Scientist: The target is Tail protein X from Pseudomonadota, possibly one domain of it: MTKRDPINYRVRNGERLDQIIYRHYDIKSDELSDILEFIYVSNPHLAAIKQPFKTPLTIFLPSLPELVKSQGVNLWD

The starting binder is this nanobody: QVQLQESGGGLVQAGDSLRLSCTTSGSGFIIIATGWFRQAPGEEREFGASIESDGSTDYADSVKGRFTISRDNAKNTVYLQMNSLKAEDTAVYYCAAIVRLPRVPRLGLLYWGQGTQVTVSS

Predicted structure:
Amino acid sequence: MTKRDPINYRVRNGERLDQIIYRHYDIKSDELSDILEFIYVSNPHLAAIKQPFKTPLTIFLPSLPELVKSQGVNLWD
Amino acid sequence: QVQLQESGGGLVQAGDSLRLSCTTSGSGFIIIATGWFRQAPGEEREFGASIESDGSTDYADSVKGRFTISRDNAKNTVYLQMNSLKAEDTAVYYCAAIVRLPRVPRLGLLYWGQGTQVTVSS
Repeated sequence: MTKRDPINYRVRNGERLDQIIYRHYDIKSDELSDILEFIYVSNPHLAAIKQPFKTPLTIFLPSLPELVKSQGVNLWD
Repeated sequence: QVQLQESGGGLVQAGDSLRLSCTTSGSGFIIIATGWFRQAPGEEREFGASIESDGSTDYADSVKGRFTISRDNAKNTVYLQMNSLKAEDTAVYYCAAIVRLPRVPRLGLLYWGQGTQVTVSS
């Protein structure tokens, strides 16, 4: 349900990573920093690239698994 | 990326025992919890048992006393020992894991295996 096929996204000139993430994954604002980390782990080359992005640049956007809480009681709810 | 592989399912007689295994593969994550769920035809998937990273276990009432969940950390493998099996235990058994990235303590990622069939004949 939350999974999509992974894609290699060709960045448009002037985009920022948070814009791409919000548009592609349809996430809430409190999830953004966590998803950013997941994308950087998936794209280590981005650590050296300034934003807003300049073309040409391709970013791998992996499938996200279901997002759940990692702490507290009833983790499986 | 994280992958879960179940094994150990099959056809057994009522009263028999069976042990399921779930091996988690991949790197760069911390396993928070691993659990077993089951789904009989036409039914919703239901919780069976879980084990958290601190060793805490939990069981559905329907399996308490008959099923035991355990973990071998060296193999990243979680076991479900199922004793005194009944026909109503017939289901596809799914392994599930909640993991997190080391720098992302509040967000869990839930992964599922493909399932293993357990059939208990009378």

Where do they meet?

Colleague: The binder's CDR3 loop lies against target helix residues Asp34, Glu37 and Phe38 and runs along target Pro65 to Gln71. Binder CDR1, CDR3 and framework residues surround target Trp76. Numbering is sequential along each chain, not by an antibody scheme. Every structure and change in binding here is computed, not measured.

Scientist: What do the binder edits A33S in CDR1 and L101P and P105R in CDR3 do?

Colleague: Predicted affinity increases, so this becomes the template, the design that further edits build on. Binder Ser33 still rests against target Trp76 and adds a hydrogen bond, which its hydroxyl allows. Pro101 trades target Glu37 and Phe38 for Val41, while Arg105 keeps backbone hydrogen bonds to target Ser70 and Gln71. No single edit can take the credit.

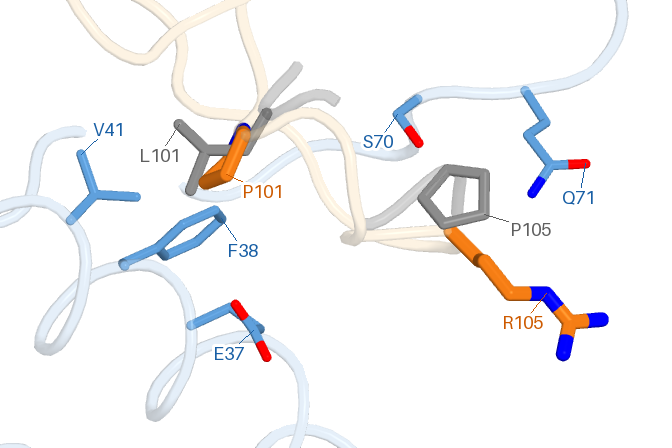
P105R and L101P near target Glu37, Phe38, Val41, Ser70 and Gln71, with old side chains gray, new ones orange and target residues blue. Here and below, any dashes link polar atoms that lie close in one sampled model; a bond that most other predictions lack is treated as absent in the text.

Scientist: And P101L, R106G and G108K, all in CDR3?

Colleague: They are computed to be strongly unfavorable, and the template stays. No reliable binding geometry emerges. Arg106's salt bridge to target Asp30 is impossible for glycine. Gly108 pairs backbones with target Val68 in the template, where a lysine may not fit.

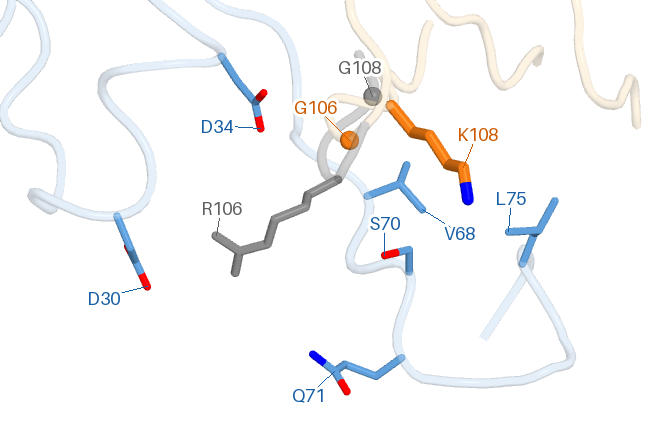
G108K and R106G near target Asp30, Val68 and Ser70.

Scientist: What about L109F alone, in CDR3?

Colleague: The modelled interface improves, and the edit is kept. Phe109 retains leucine's contacts with target Phe38 and Pro65 and also reaches Leu67. The larger, flat ring probably fills this hydrophobic patch more fully.

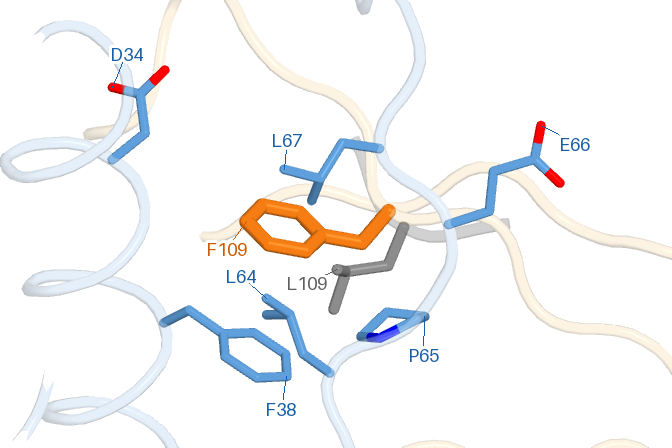
L109F beside target Phe38, Pro65 and Leu67.

Scientist: And F109W at the same position?

Colleague: Predicted affinity decreases sharply, so phenylalanine stays. Trp109 additionally touches target Asp34 and Ile35, but binder Leu107 loses its backbone hydrogen bond to Asp34. The indole may be too bulky, nudging the loop out of place despite touching more of the target.

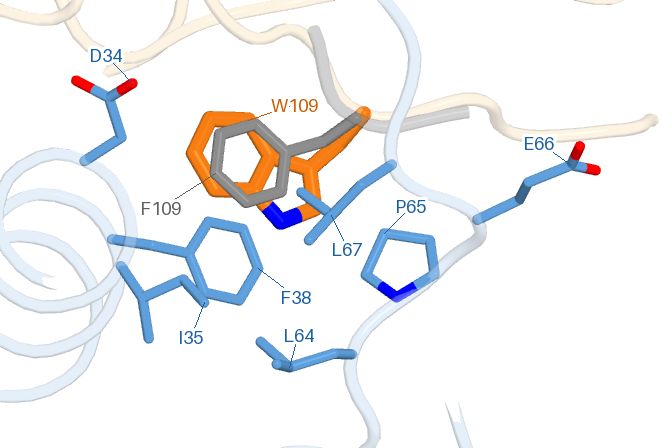
F109W beside target Asp34, Ile35, Phe38, Pro65 and Leu67.

Scientist: How does a round of A96W, R105S and R106S in CDR3 go?

Colleague: It is expected to hurt badly and is dropped. Unlike alanine, Trp96 has no stable contact with target Trp76, and binder Ser33 loses Trp76 too, suggesting crowding. Ser105 only grazes the target. Ser106 keeps the backbone pairing with target Ser70 but hydrogen-bonds to Asp34 in place of Asp30.

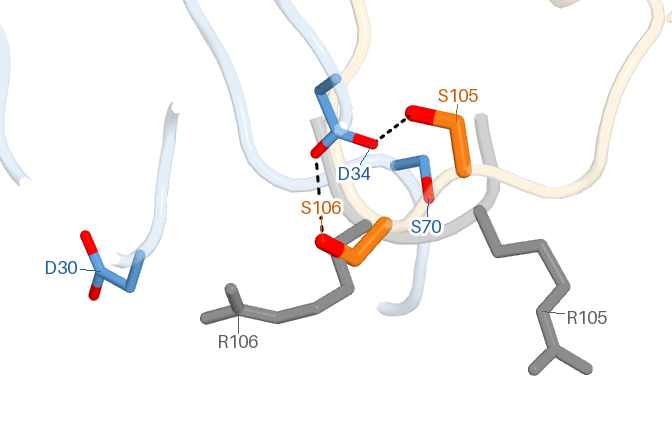
R106S and R105S near target Asp30, Asp34 and Ser70.

Scientist: What comes of F29M in CDR1 with P101T?

Colleague: The pair is computed to be favorable and enters the template. Met29 covers target Phe38 and Val41 as phenylalanine does, while Thr101 keeps target Glu37 and Phe38 but leaves Val41. Binder Arg106 gains a backbone hydrogen bond to target Asp34, so the benefit may be indirect.

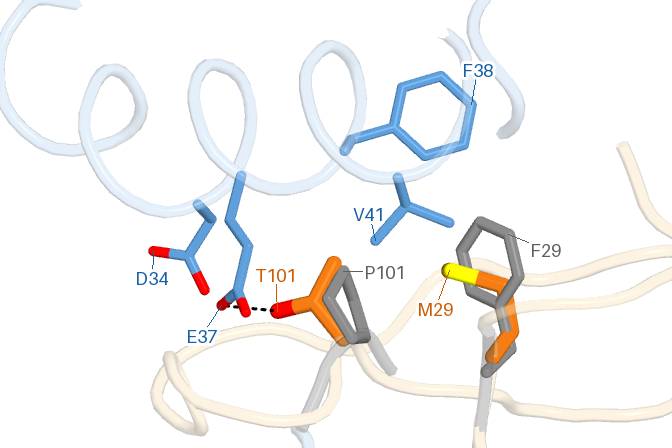
P101T and F29M beside target Glu37, Phe38 and Val41.

Scientist: And the CDR3 edits A96W, R105N and L110S?

Colleague: The modelled interface deteriorates greatly, and none is kept. Ser110 preserves backbone pairing with target Glu66 but loses leucine's hydrophobic contacts with Val68 and Trp76. Binder positions 33, 96 and 98 also lose Trp76, and Asn105 merely brushes target Asp34. Dismantling the tryptophan's pocket is a likely cause.

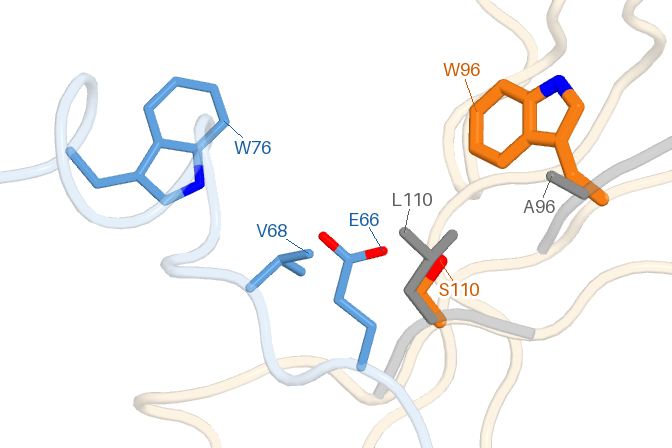
L110S and A96W near target Glu66, Val68 and Trp76.

Scientist: What about M29F with V104A in CDR3?

Colleague: Predicted affinity is essentially unchanged, so the template stands. Either residue 29 covers target Phe38 and Val41. Ala104 exchanges valine's packing against target Ser33, Asp34 and Glu37 for a backbone hydrogen bond to Glu37, while binder Leu107 and Phe109 reach target Ile35. Gains and losses may cancel.

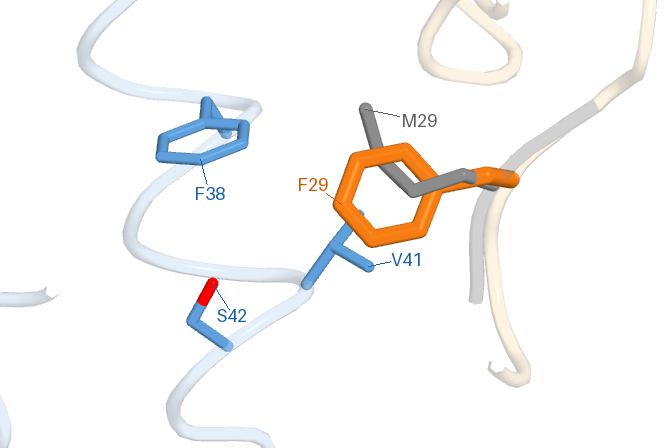
M29F beside target Phe38, Val41 and Ser42.

Scientist: And A97K with R105S, both in CDR3?

Colleague: They are computed to be about neutral and are not adopted. Residue 97 hardly meets target Trp76 in either form. Ser105 keeps the backbone hydrogen bond to target Ser70, though not Gln71, suggesting that arginine is dispensable here.

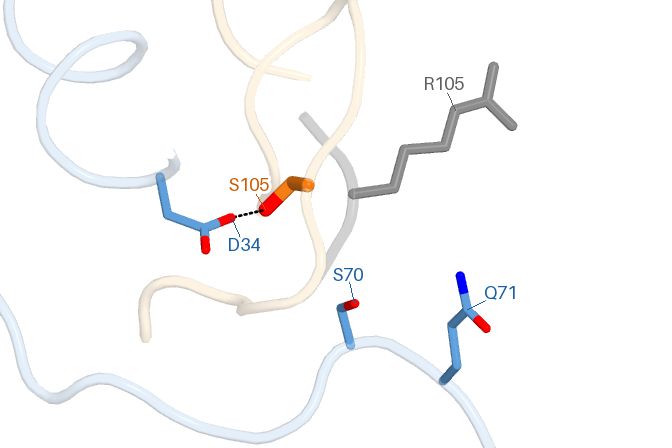
R105S near target Asp34, Ser70 and Gln71.

Scientist: How do P102Y, G108I and Y111M in CDR3 fare?

Colleague: Predicted affinity decreases steeply, and the template holds. The binder cannot be placed with confidence. In the template, Pro102 only skims target Val41 and Tyr111 leans on target Pro65. A branched residue replacing Gly108 could disturb backbone pairing with target Val68, but that edit is not isolated.

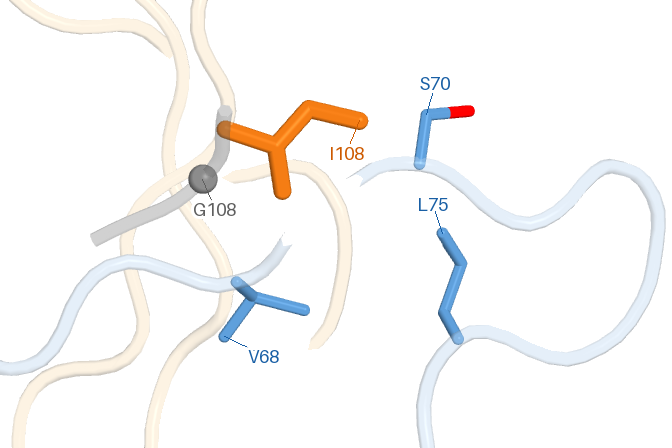
G108I near target Val68, Ser70 and Leu75.

Scientist: What of G35L in CDR1, with V104L and L110I?

Colleague: This round is computed to be highly unfavorable and is discarded. The binder docks differently: Leu35 meets target Phe60, Leu104 has no lasting contact, and Ile110 leaves target Glu66, Val68 and Trp76 for Val41. Gly35 lies near Trp76 in the template, so added bulk may obstruct that pocket.

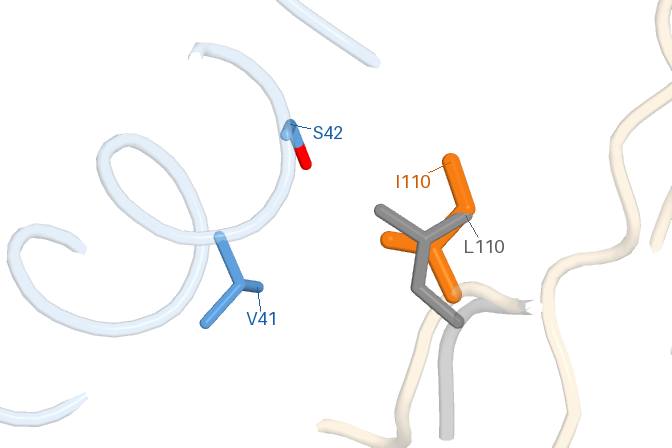
L110I near target Val41 and Ser42, with the old binder laid onto the new pose.

Scientist: And S33I, with L107K and Y111R in CDR3?

Colleague: They are expected to hurt severely and are left behind. No dependable complex is predicted. Isoleucine lacks the hydroxyl that binder Ser33 offers target Trp76. The other edits put positive charges where Leu107 and Tyr111 touch target Leu67 and Pro65, probably a poor match despite acidic residues nearby.

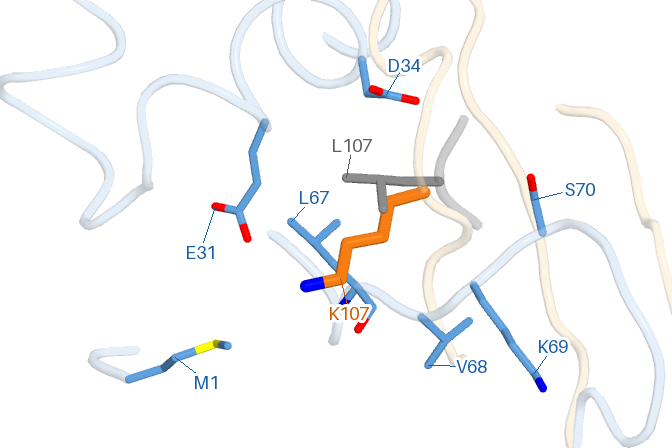
L107K near target Glu31, Asp34 and Leu67, with the variant laid onto the earlier design's pose.

Scientist: What happens with T101W, R103F and V104L in CDR3?

Colleague: The modelled interface deteriorates markedly, so the template remains. The old residues all touch target Glu37. Now Trp101 only grazes target Phe38 and Val41, Phe103 and Leu104 find no steady partner, and binder Met29 loses its packing. These bulky hydrophobic groups may sit poorly against the partly acidic helix.

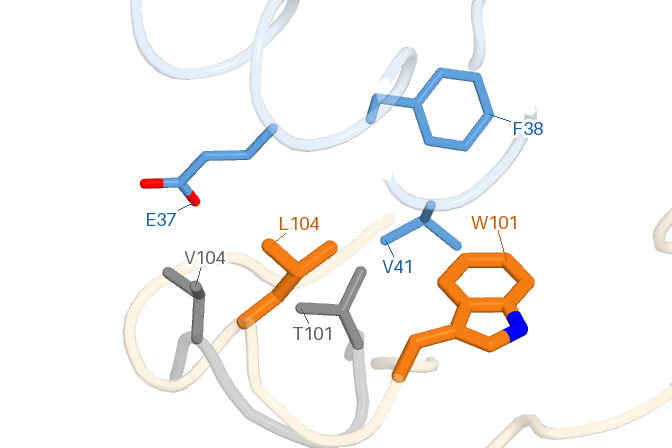
T101W and V104L near target Glu37, Phe38 and Val41, with the old binder laid onto the new pose.

Scientist: And A96Q, T101I and R103M?

Colleague: Predicted affinity decreases greatly, and nothing carries forward. Without a trustworthy structure, reasons are tentative. Glutamine may crowd target Trp76 where Ala96 fits, and the other edits remove a hydroxyl and a positive charge beside target Glu37.

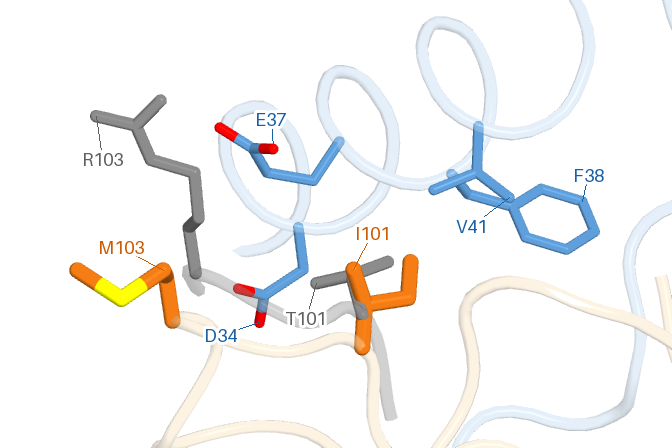
T101I and R103M near target Asp34, Glu37 and Phe38.

Scientist: How about I98V, R105I and G108L in CDR3?

Colleague: They are computed to be very unfavorable and are set aside. The binder's placement becomes uncertain. Valine shortens Ile98, which touches target Val68, Leu75 and Trp76. Ile105 and Leu108 may disturb backbone hydrogen bonds along target Val68 to Gln71.

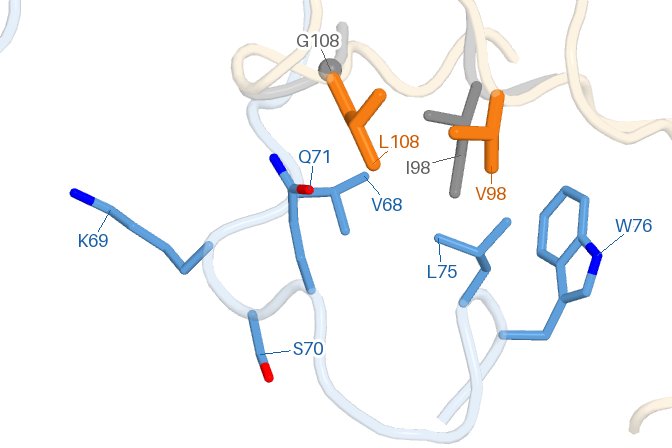
G108L and I98V near target Val68, Leu75 and Trp76.

Scientist: What do T101L, R105P and F109L do?

Colleague: They are expected to hurt substantially, and the template is retained. No convincing arrangement is found. Losing Phe109's ring beside target Phe38 and Leu67 may contribute, but all three edits restore starting residues, and the contacts do not explain so large a fall.

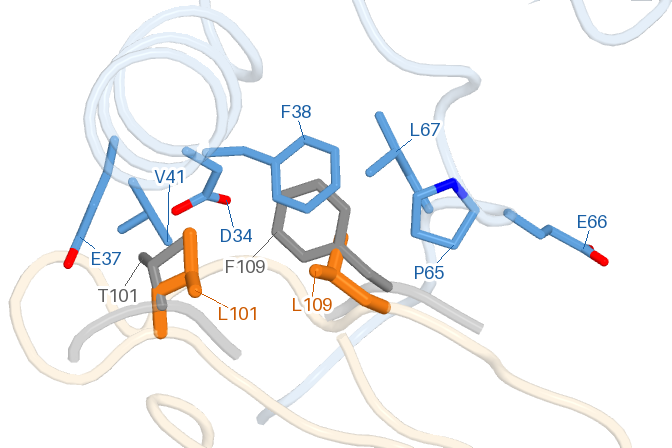
F109L and T101L near target Glu37, Phe38, Pro65 and Leu67.

Scientist: And I32L in CDR1, with T101P and V104A?

Colleague: Predicted affinity increases, giving a new template. Leu32 still touches target Ser70, and Pro101 target Glu37 and Phe38. The smaller Ala104 keeps only target Asp34, and binder Arg105 shifts a backbone hydrogen bond from target Ser70 to Asp34. These modest changes do not clearly explain the gain.

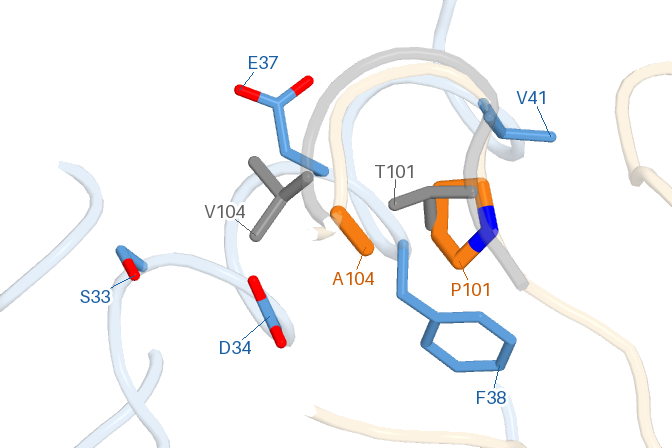
T101P and V104A beside target Ser33, Asp34, Glu37 and Phe38.

Scientist: What about P101H alone?

Colleague: The modelled interface deteriorates sharply, so proline stays. His101 keeps target Glu37 but trades Phe38 for Val41, which binder Met29 no longer touches. The larger, polar ring probably fits this helix face less well than compact proline.

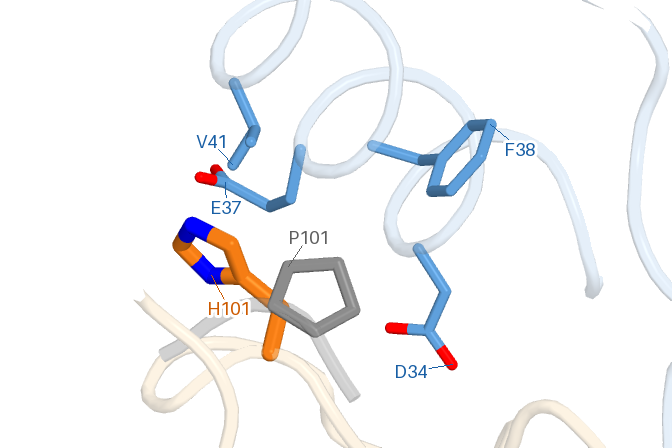
P101H beside target Glu37, Phe38 and Val41.

Scientist: Which design comes out best overall?

Colleague: The one carrying F29M, I32L, A33S, L101P, V104A, P105R and L109F. Its interface is confidently modelled, and its predicted affinity is far above the start's: QVQLQESGGGLVQAGDSLRLSCTTSGSGMIILSTGWFRQAPGEEREFGASIESDGSTDYADSVKGRFTISRDNAKNTVYLQMNSLKAEDTAVYYCAAIVRPPRARRLGFLYWGQGTQVTVSS

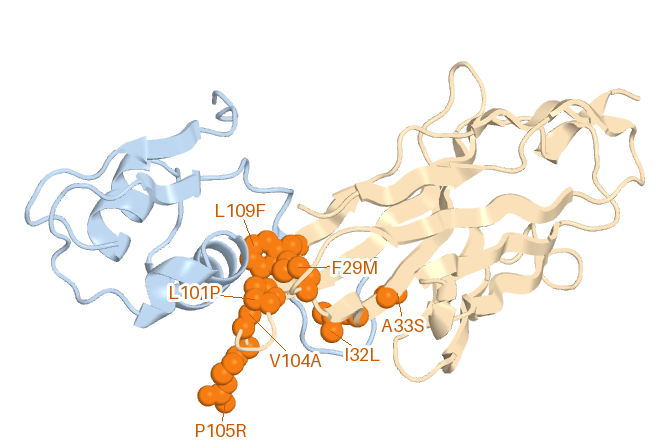
The final complex, with the target pale blue, the binder pale orange and side chains that differ from the start as orange spheres.

Scientist: So what does this target want from a binder?

Colleague: The predictions favor a pocket for target Trp76, with small residues at binder 33, 35 and 96, including a hydrogen-bonding Ser33, and hydrophobic walls from binder Phe37, Ile98 and Leu110. They also favor backbone pairing of binder Arg106, Gly108 and Leu110 with target Ser70, Val68 and Glu66.

Against the target helix, they favor compact proline or threonine at binder 101, alanine or valine at 104, and a hydrophobic residue at 29. Phe109 bridges target Phe38 and Pro65, and is predicted to beat both leucine and tryptophan.

The clearest things to avoid are tryptophan at 109 and histidine at 101, each tested alone. The predictions also disfavor crowding the Trp76 pocket or replacing Gly108 or Leu110, though that evidence comes only from combined edits.